The starting design is a nanobody (VHH) set against an RNase A-like domain-containing protein from Paraburkholderia.

Target sequence, possibly one domain of the protein: MEHEARTLNGTGGHTLLKHVGKDEAWLRQRLKDEPWIPAATSFKDQRTAERAISEVMMADADRIRLWARSTGMRAPLRITKHVSEDIGYGIVRKTGGLVMGNKVLVVLKGETYNGMPYYVLTAFVDL

Starting nanobody: DVQLQASGGGSVQAGGSLRLSCVASQNTDEFESMGWYRQVPGSQRERVALIYLGEIYYAGSVEGRFTISRDNAKNSIYLQMNNLKPEDSAVYYCRAYYDKVYWGQGTQVTVSS

Numbering runs sequentially along each chain, not by an antibody scheme. In the binder's CDR1, Asp29 and Glu32 form salt bridges with target Lys109 and Arg30, respectively. CDR2 lies against target Trp36, Ile37 and Phe124, while CDR3 meets target Asp33 and Glu34. All structures and outcomes here come from computer prediction, with nothing measured in a lab. Each mutant is made from the best design so far, the incumbent, and compared with it.

## Mutant 1: G54A

What does a methyl group add at CDR2 position 54?

Prediction: G54A leaves expected affinity about the same and is not kept. Gly54 grazes target Arg78, whereas alanine rests against target Pro76, apparently too small a gain to matter.

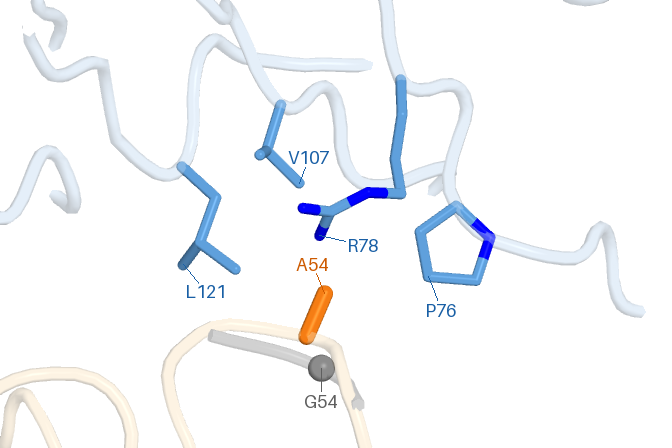
G54A near target Pro76 and Arg78, with the old side chain gray, the new one orange and target residues blue. Only one of the repeated predictions is pictured each time, with dashes for its possible hydrogen bonds; the discussion ignores those that don't recur across predictions.

## Mutant 2: R95S

What happens when serine replaces Arg95 in CDR3?

Prediction: R95S is a poorer predicted binder and is dropped. Arginine forms a salt bridge with target Glu34 and a hydrogen bond to the backbone of target Asp33. Short, neutral serine probably cannot replace these, though the mutant cannot be placed reliably.

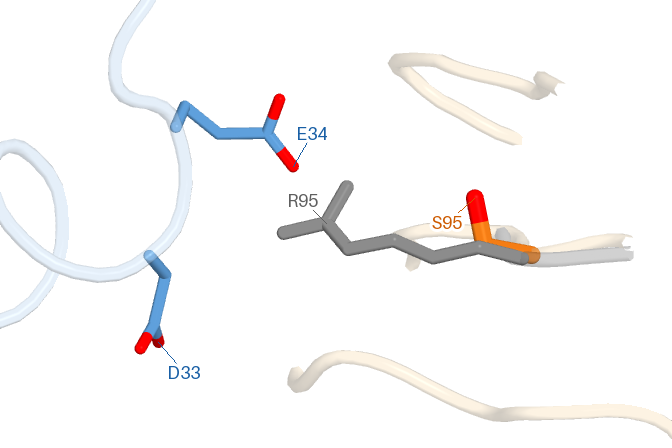
R95S laid onto the earlier pose, beside target Asp33 and Glu34.

## Mutant 3: D29N

How does the design respond to a neutral amide in place of Asp29?

Prediction: D29N ties by the score, so the incumbent stays. The salt bridge to target Lys109 disappears and the pose shifts, leaving asparagine skimming target Glu111, Tyr119 and Leu121. That charge pair seems dispensable.

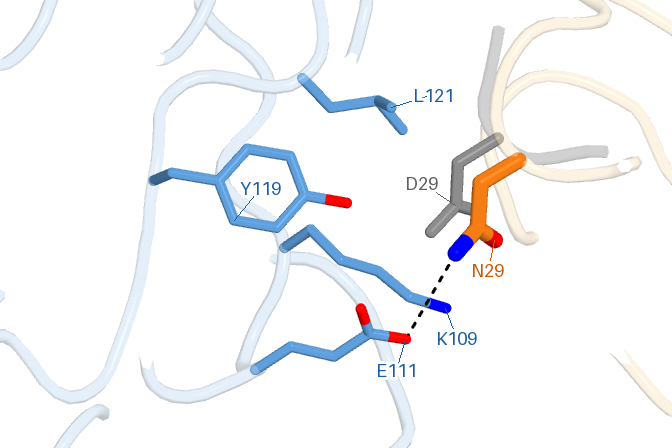
D29N with target Lys109, Glu111, Tyr119 and Leu121.

## Mutant 4: G54F

What does an aromatic ring do at binder position 54?

Prediction: G54F is predicted to bind more tightly and becomes the incumbent. Where glycine hardly met the target, phenylalanine lies against its Pro76, Lys109 and Leu121, plausibly covering nonpolar surface beyond alanine's reach. Binder Tyr98 also gains a hydrogen bond to target His14.

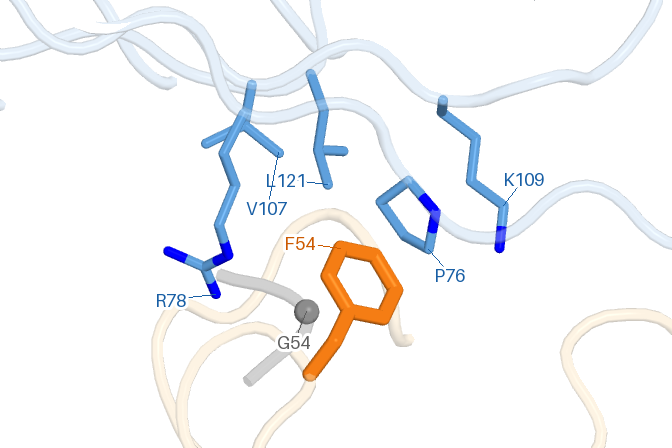
G54F among target Pro76, Lys109 and Leu121.

## Mutant 5: F54E

What if that ring gives way to glutamate?

Prediction: F54E is expected to bind about equally well, and Phe54 stays. Glutamate meets the same target residues and adds a salt bridge to Lys109, while binder Asp99 loses contact with target Lys18. A long side chain with a suitable charge can apparently substitute for the ring.

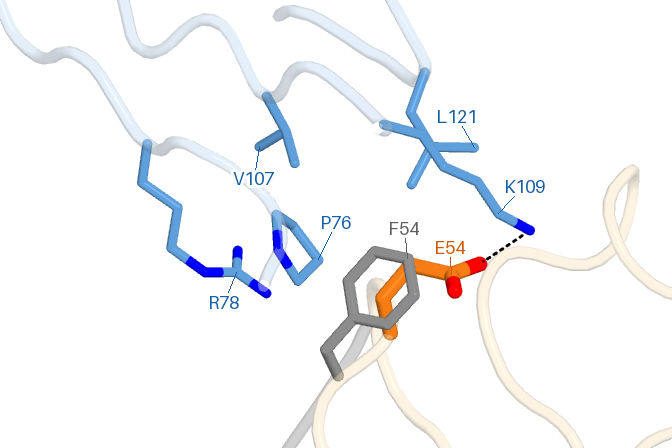
F54E with target Pro76, Lys109 and Leu121.

## Mutant 6: D99S

How does serine compare with Asp99 in CDR3?

Prediction: D99S is expected to reduce affinity and is set aside. Aspartate sits against target Lys18, but serine only brushes that residue and Trp26. Neighbouring binder Tyr98 loses its hold on target His14 and Lys18. Despite gains at binder Glu32 and Tyr97, this stretch of the loop seems less well seated.

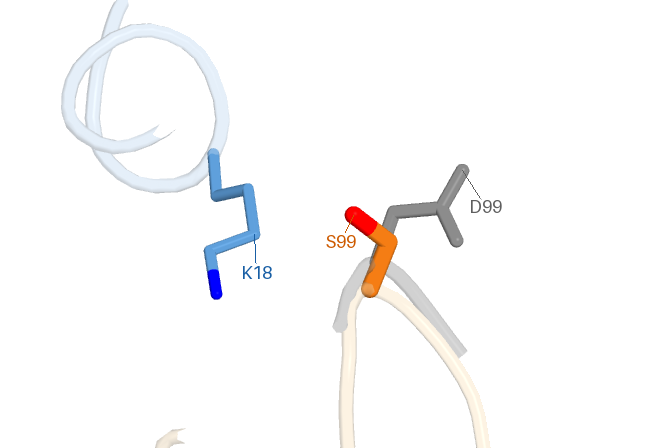
D99S beside target Lys18.

## Mutant 7: Y57M

What follows from exchanging Tyr57 in CDR2 for methionine?

Prediction: Y57M is a better predicted binder and is carried forward. Tyrosine has no consistent partner, whereas methionine settles against target Trp36. Its flexible, sulfur-containing chain probably fits the indole ring more easily.

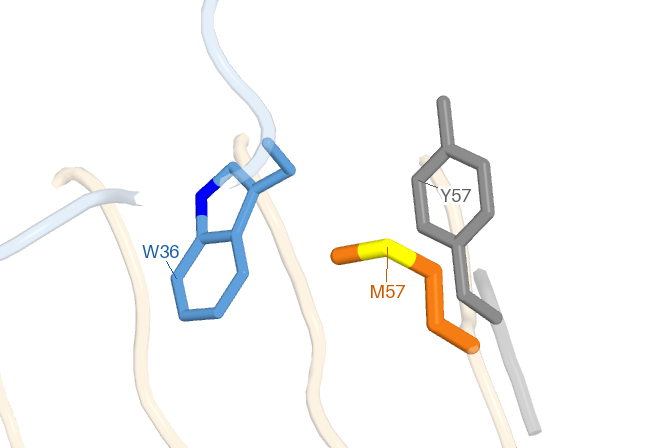
Y57M beside target Trp36.

## Mutant 8: Y98G

What is the effect of removing the side chain of Tyr98 in CDR3?

Prediction: Y98G is expected to hurt, so tyrosine remains. The backbone hydrogen bond to target Lys18 survives, but the ring's contact with target His14 goes. Glycine may also loosen the loop, and contact gained between binder Phe54 and target Lys109 does not appear to compensate.

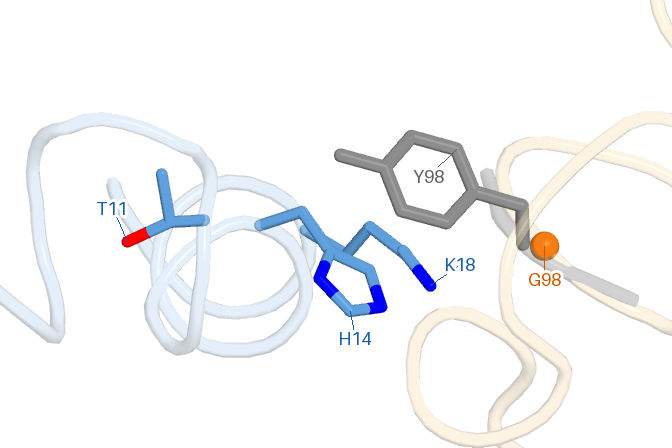
Y98G with target Thr11, His14 and Lys18.

## Mutant 9: E30D

Does shortening Glu30 in CDR1 change anything?

Prediction: E30D makes little difference to computed affinity and is not adopted. Glutamate has only glancing contact with target His14 and Lys18, as aspartate does with target Thr7. Neither side chain seems to contribute much.

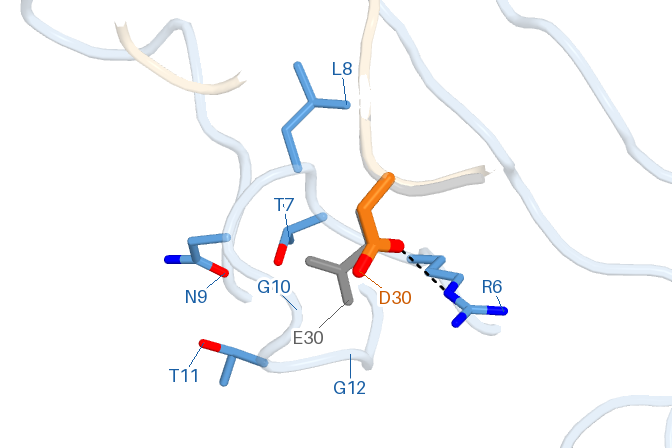
E30D near the target stretch from Arg6 to Gly12.

## Mutant 10: Y97F+D99A

What if CDR3 gives up both a hydroxyl and a carboxylate?

Prediction: Y97F+D99A is inferior by the score, and the pair is dropped. Phe97 adds target Arg30 to its contacts, while Ala99 trades contact with target Lys18 for a backbone hydrogen bond to target Trp26. Binder Tyr98 loses its backbone bond to Lys18, as it did with D99S. That parallel points toward position 99, though the edits are not separated here.

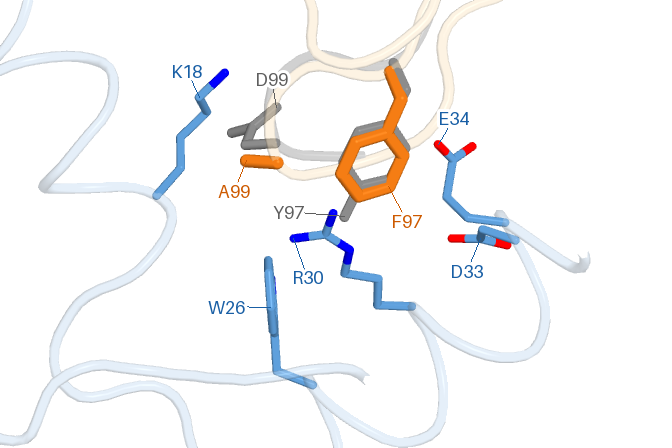
Y97F+D99A with target Lys18, Trp26 and Arg30.

## Mutant 11: E32Y+R95Y

How do tyrosines fare in place of the binder's charged Glu32 and Arg95?

Prediction: E32Y+R95Y is predicted to bind far more weakly and is discarded. The original residues pair with target Arg30 and Glu34, respectively, and neutral tyrosine can form neither salt bridge. This is a likely cause, but there is no trustworthy pose, and each edit's share is unknown.

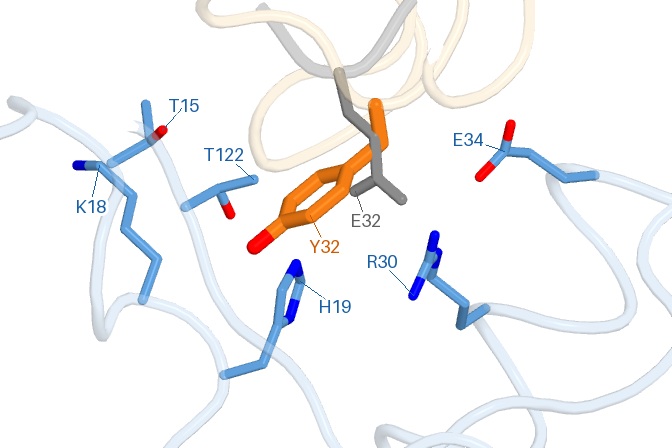
E32Y with target His19, Arg30 and Glu34.

## Mutant 12: E32D+Y97F

What comes of a shorter acid at binder position 32 together with phenylalanine at 97?

Prediction: E32D+Y97F is expected to enhance affinity, and both edits enter the incumbent. Asp32 keeps the salt bridge to target Arg30 and adds one to Lys18, plus a hydrogen bond to His19, although the target's similarly charged Glu34 remains close. Phe97 retains target Asp33 and Glu34 and extends to Trp26 and Arg30. Binder Glu30 and Asp99 gain backbone hydrogen bonds too. Either edit could be responsible.

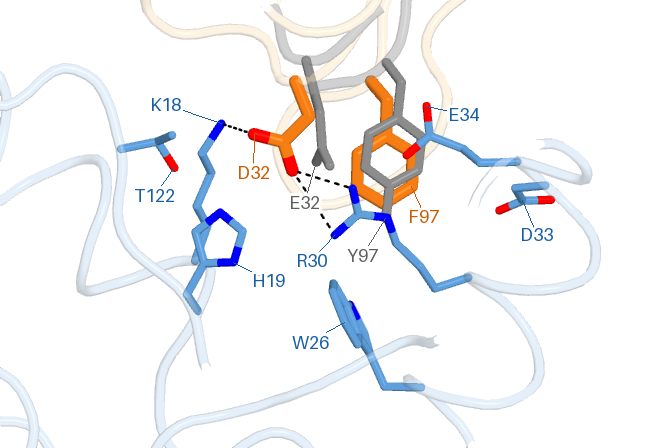
E32D+Y97F with target Lys18, His19, Trp26 and Arg30.

## Mutant 13: F54D

How does aspartate serve in place of binder Phe54?

Prediction: Weaker binding is predicted for F54D, so the ring stays. Aspartate forms a salt bridge with target Arg78 but gives up the nonpolar patch of Pro76, Val107 and Leu121. Binder Asp99 also loses its backbone bond to target Trp26. Since the longer glutamate was tolerated, short reach is a likelier problem than charge alone.

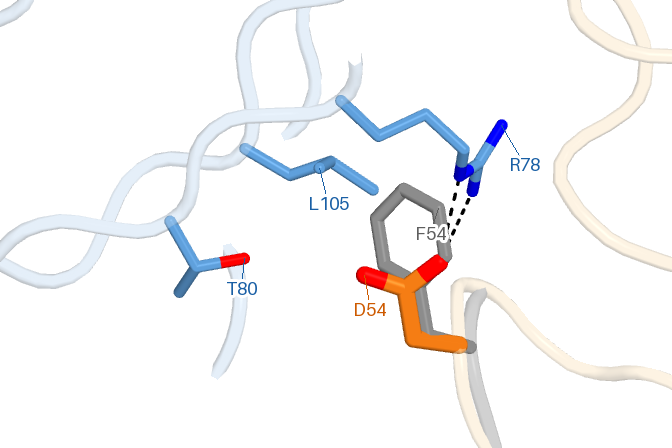
F54D near target Arg78, Thr80 and Leu105, with the old binder laid onto the new pose.

## Mutant 14: D32E

What happens if binder position 32 returns to glutamate while Phe97 remains?

Prediction: D32E gives a poorer predicted binder, and Asp32 is retained. Glutamate still bonds with target His19 and Arg30, but touches Lys18 without a salt bridge. This reversal isolates a benefit of aspartate, whose shorter chain probably positions the charge better between the basic residues.

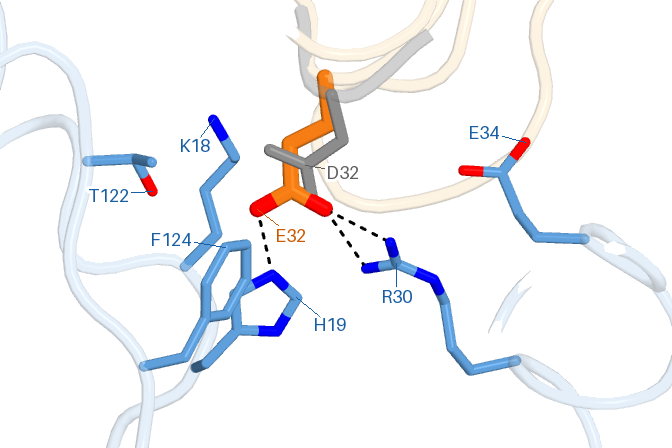
D32E among target Lys18, His19 and Arg30.

## Mutant 15: E30H+D32Y

What do rings do in place of these two CDR1 acids?

Prediction: E30H+D32Y is expected to hurt greatly and is rejected. In the incumbent, Glu30 makes a backbone hydrogen bond to target Lys18, and Asp32 engages target Lys18, His19 and Arg30. The mutant's placement is too uncertain to read contacts from. Losing the Asp32 network is a plausible cause, but His30 may contribute.

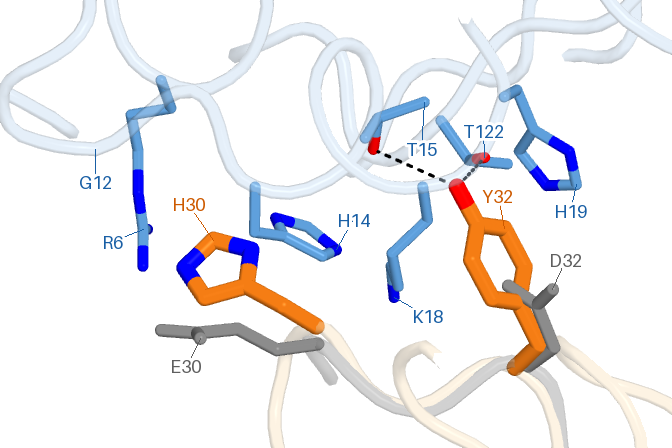
E30H+D32Y near target His14, Lys18 and His19.

## Mutant 16: M57Y+V101A

What results from restoring Tyr57 while trimming Val101 in CDR3?

Prediction: By the score, M57Y+V101A is inferior, and the incumbent stands. Tyrosine only grazes target Trp36, where methionine sat snugly, and alanine loses valine's contact with target Asp33. The pose shifts, making some new contacts but breaking salt bridges to target Lys18 and Lys109. The result fits the earlier gain from Met57, while the effect of Ala101 alone is unknown.

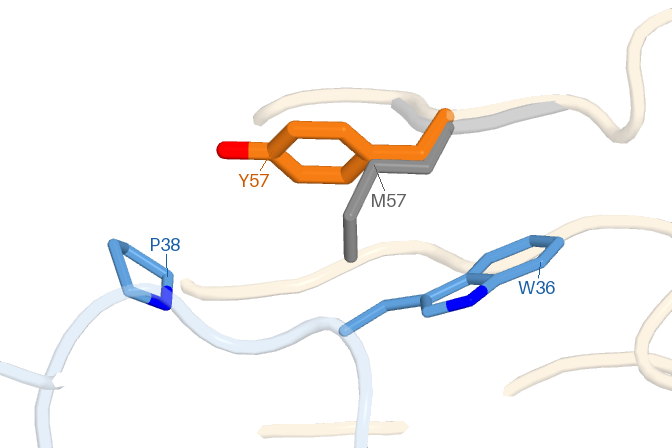
M57Y near target Trp36 and Pro38, with the old binder laid onto the new pose.

## What the target wants

The best design is mutant 12, carrying E32D+G54F+Y57M+Y97F. It is predicted to bind far more tightly than the start, with moderate confidence in the modelled interface.

Final nanobody: DVQLQASGGGSVQAGGSLRLSCVASQNTDEFDSMGWYRQVPGSQRERVALIYLFEIMYAGSVEGRFTISRDNAKNSIYLQMNNLKPEDSAVYYCRAFYDKVYWGQGTQVTVSS

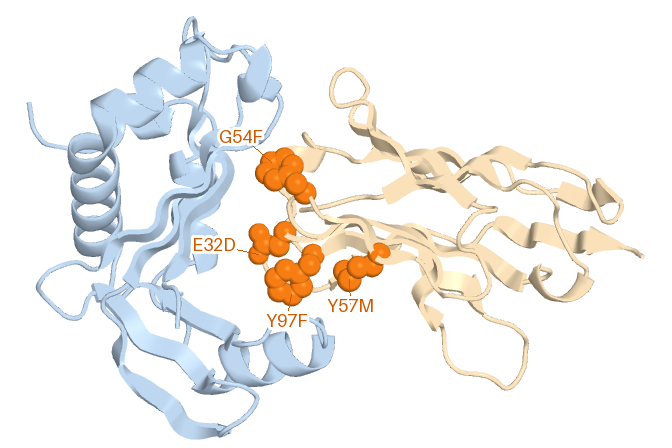
The whole final complex, target pale blue and binder pale orange, with side chains that differ from the start as orange spheres.

The predictions favor a short acid at binder position 32, facing target Lys18, His19 and Arg30, and arginine at 95, beside target Asp33 and Glu34. In CDR2 they favor methionine at 57 against target Trp36, and a side chain at 54 long enough to span target Pro76 and Leu121, either phenylalanine or glutamate. In CDR3, Tyr98 and Asp99 are worth keeping near target His14 and Lys18. Binder Phe97 and Val101 also lie against the target, though their separate benefits are unproven.

Conservative edits at binder positions 29 and 30 appear tolerated. The predictions discourage aspartate at 54, small replacements at 95, 98 or 99, and probably tyrosine at 32, which appears only in paired edits but is shared by both of the largest losses.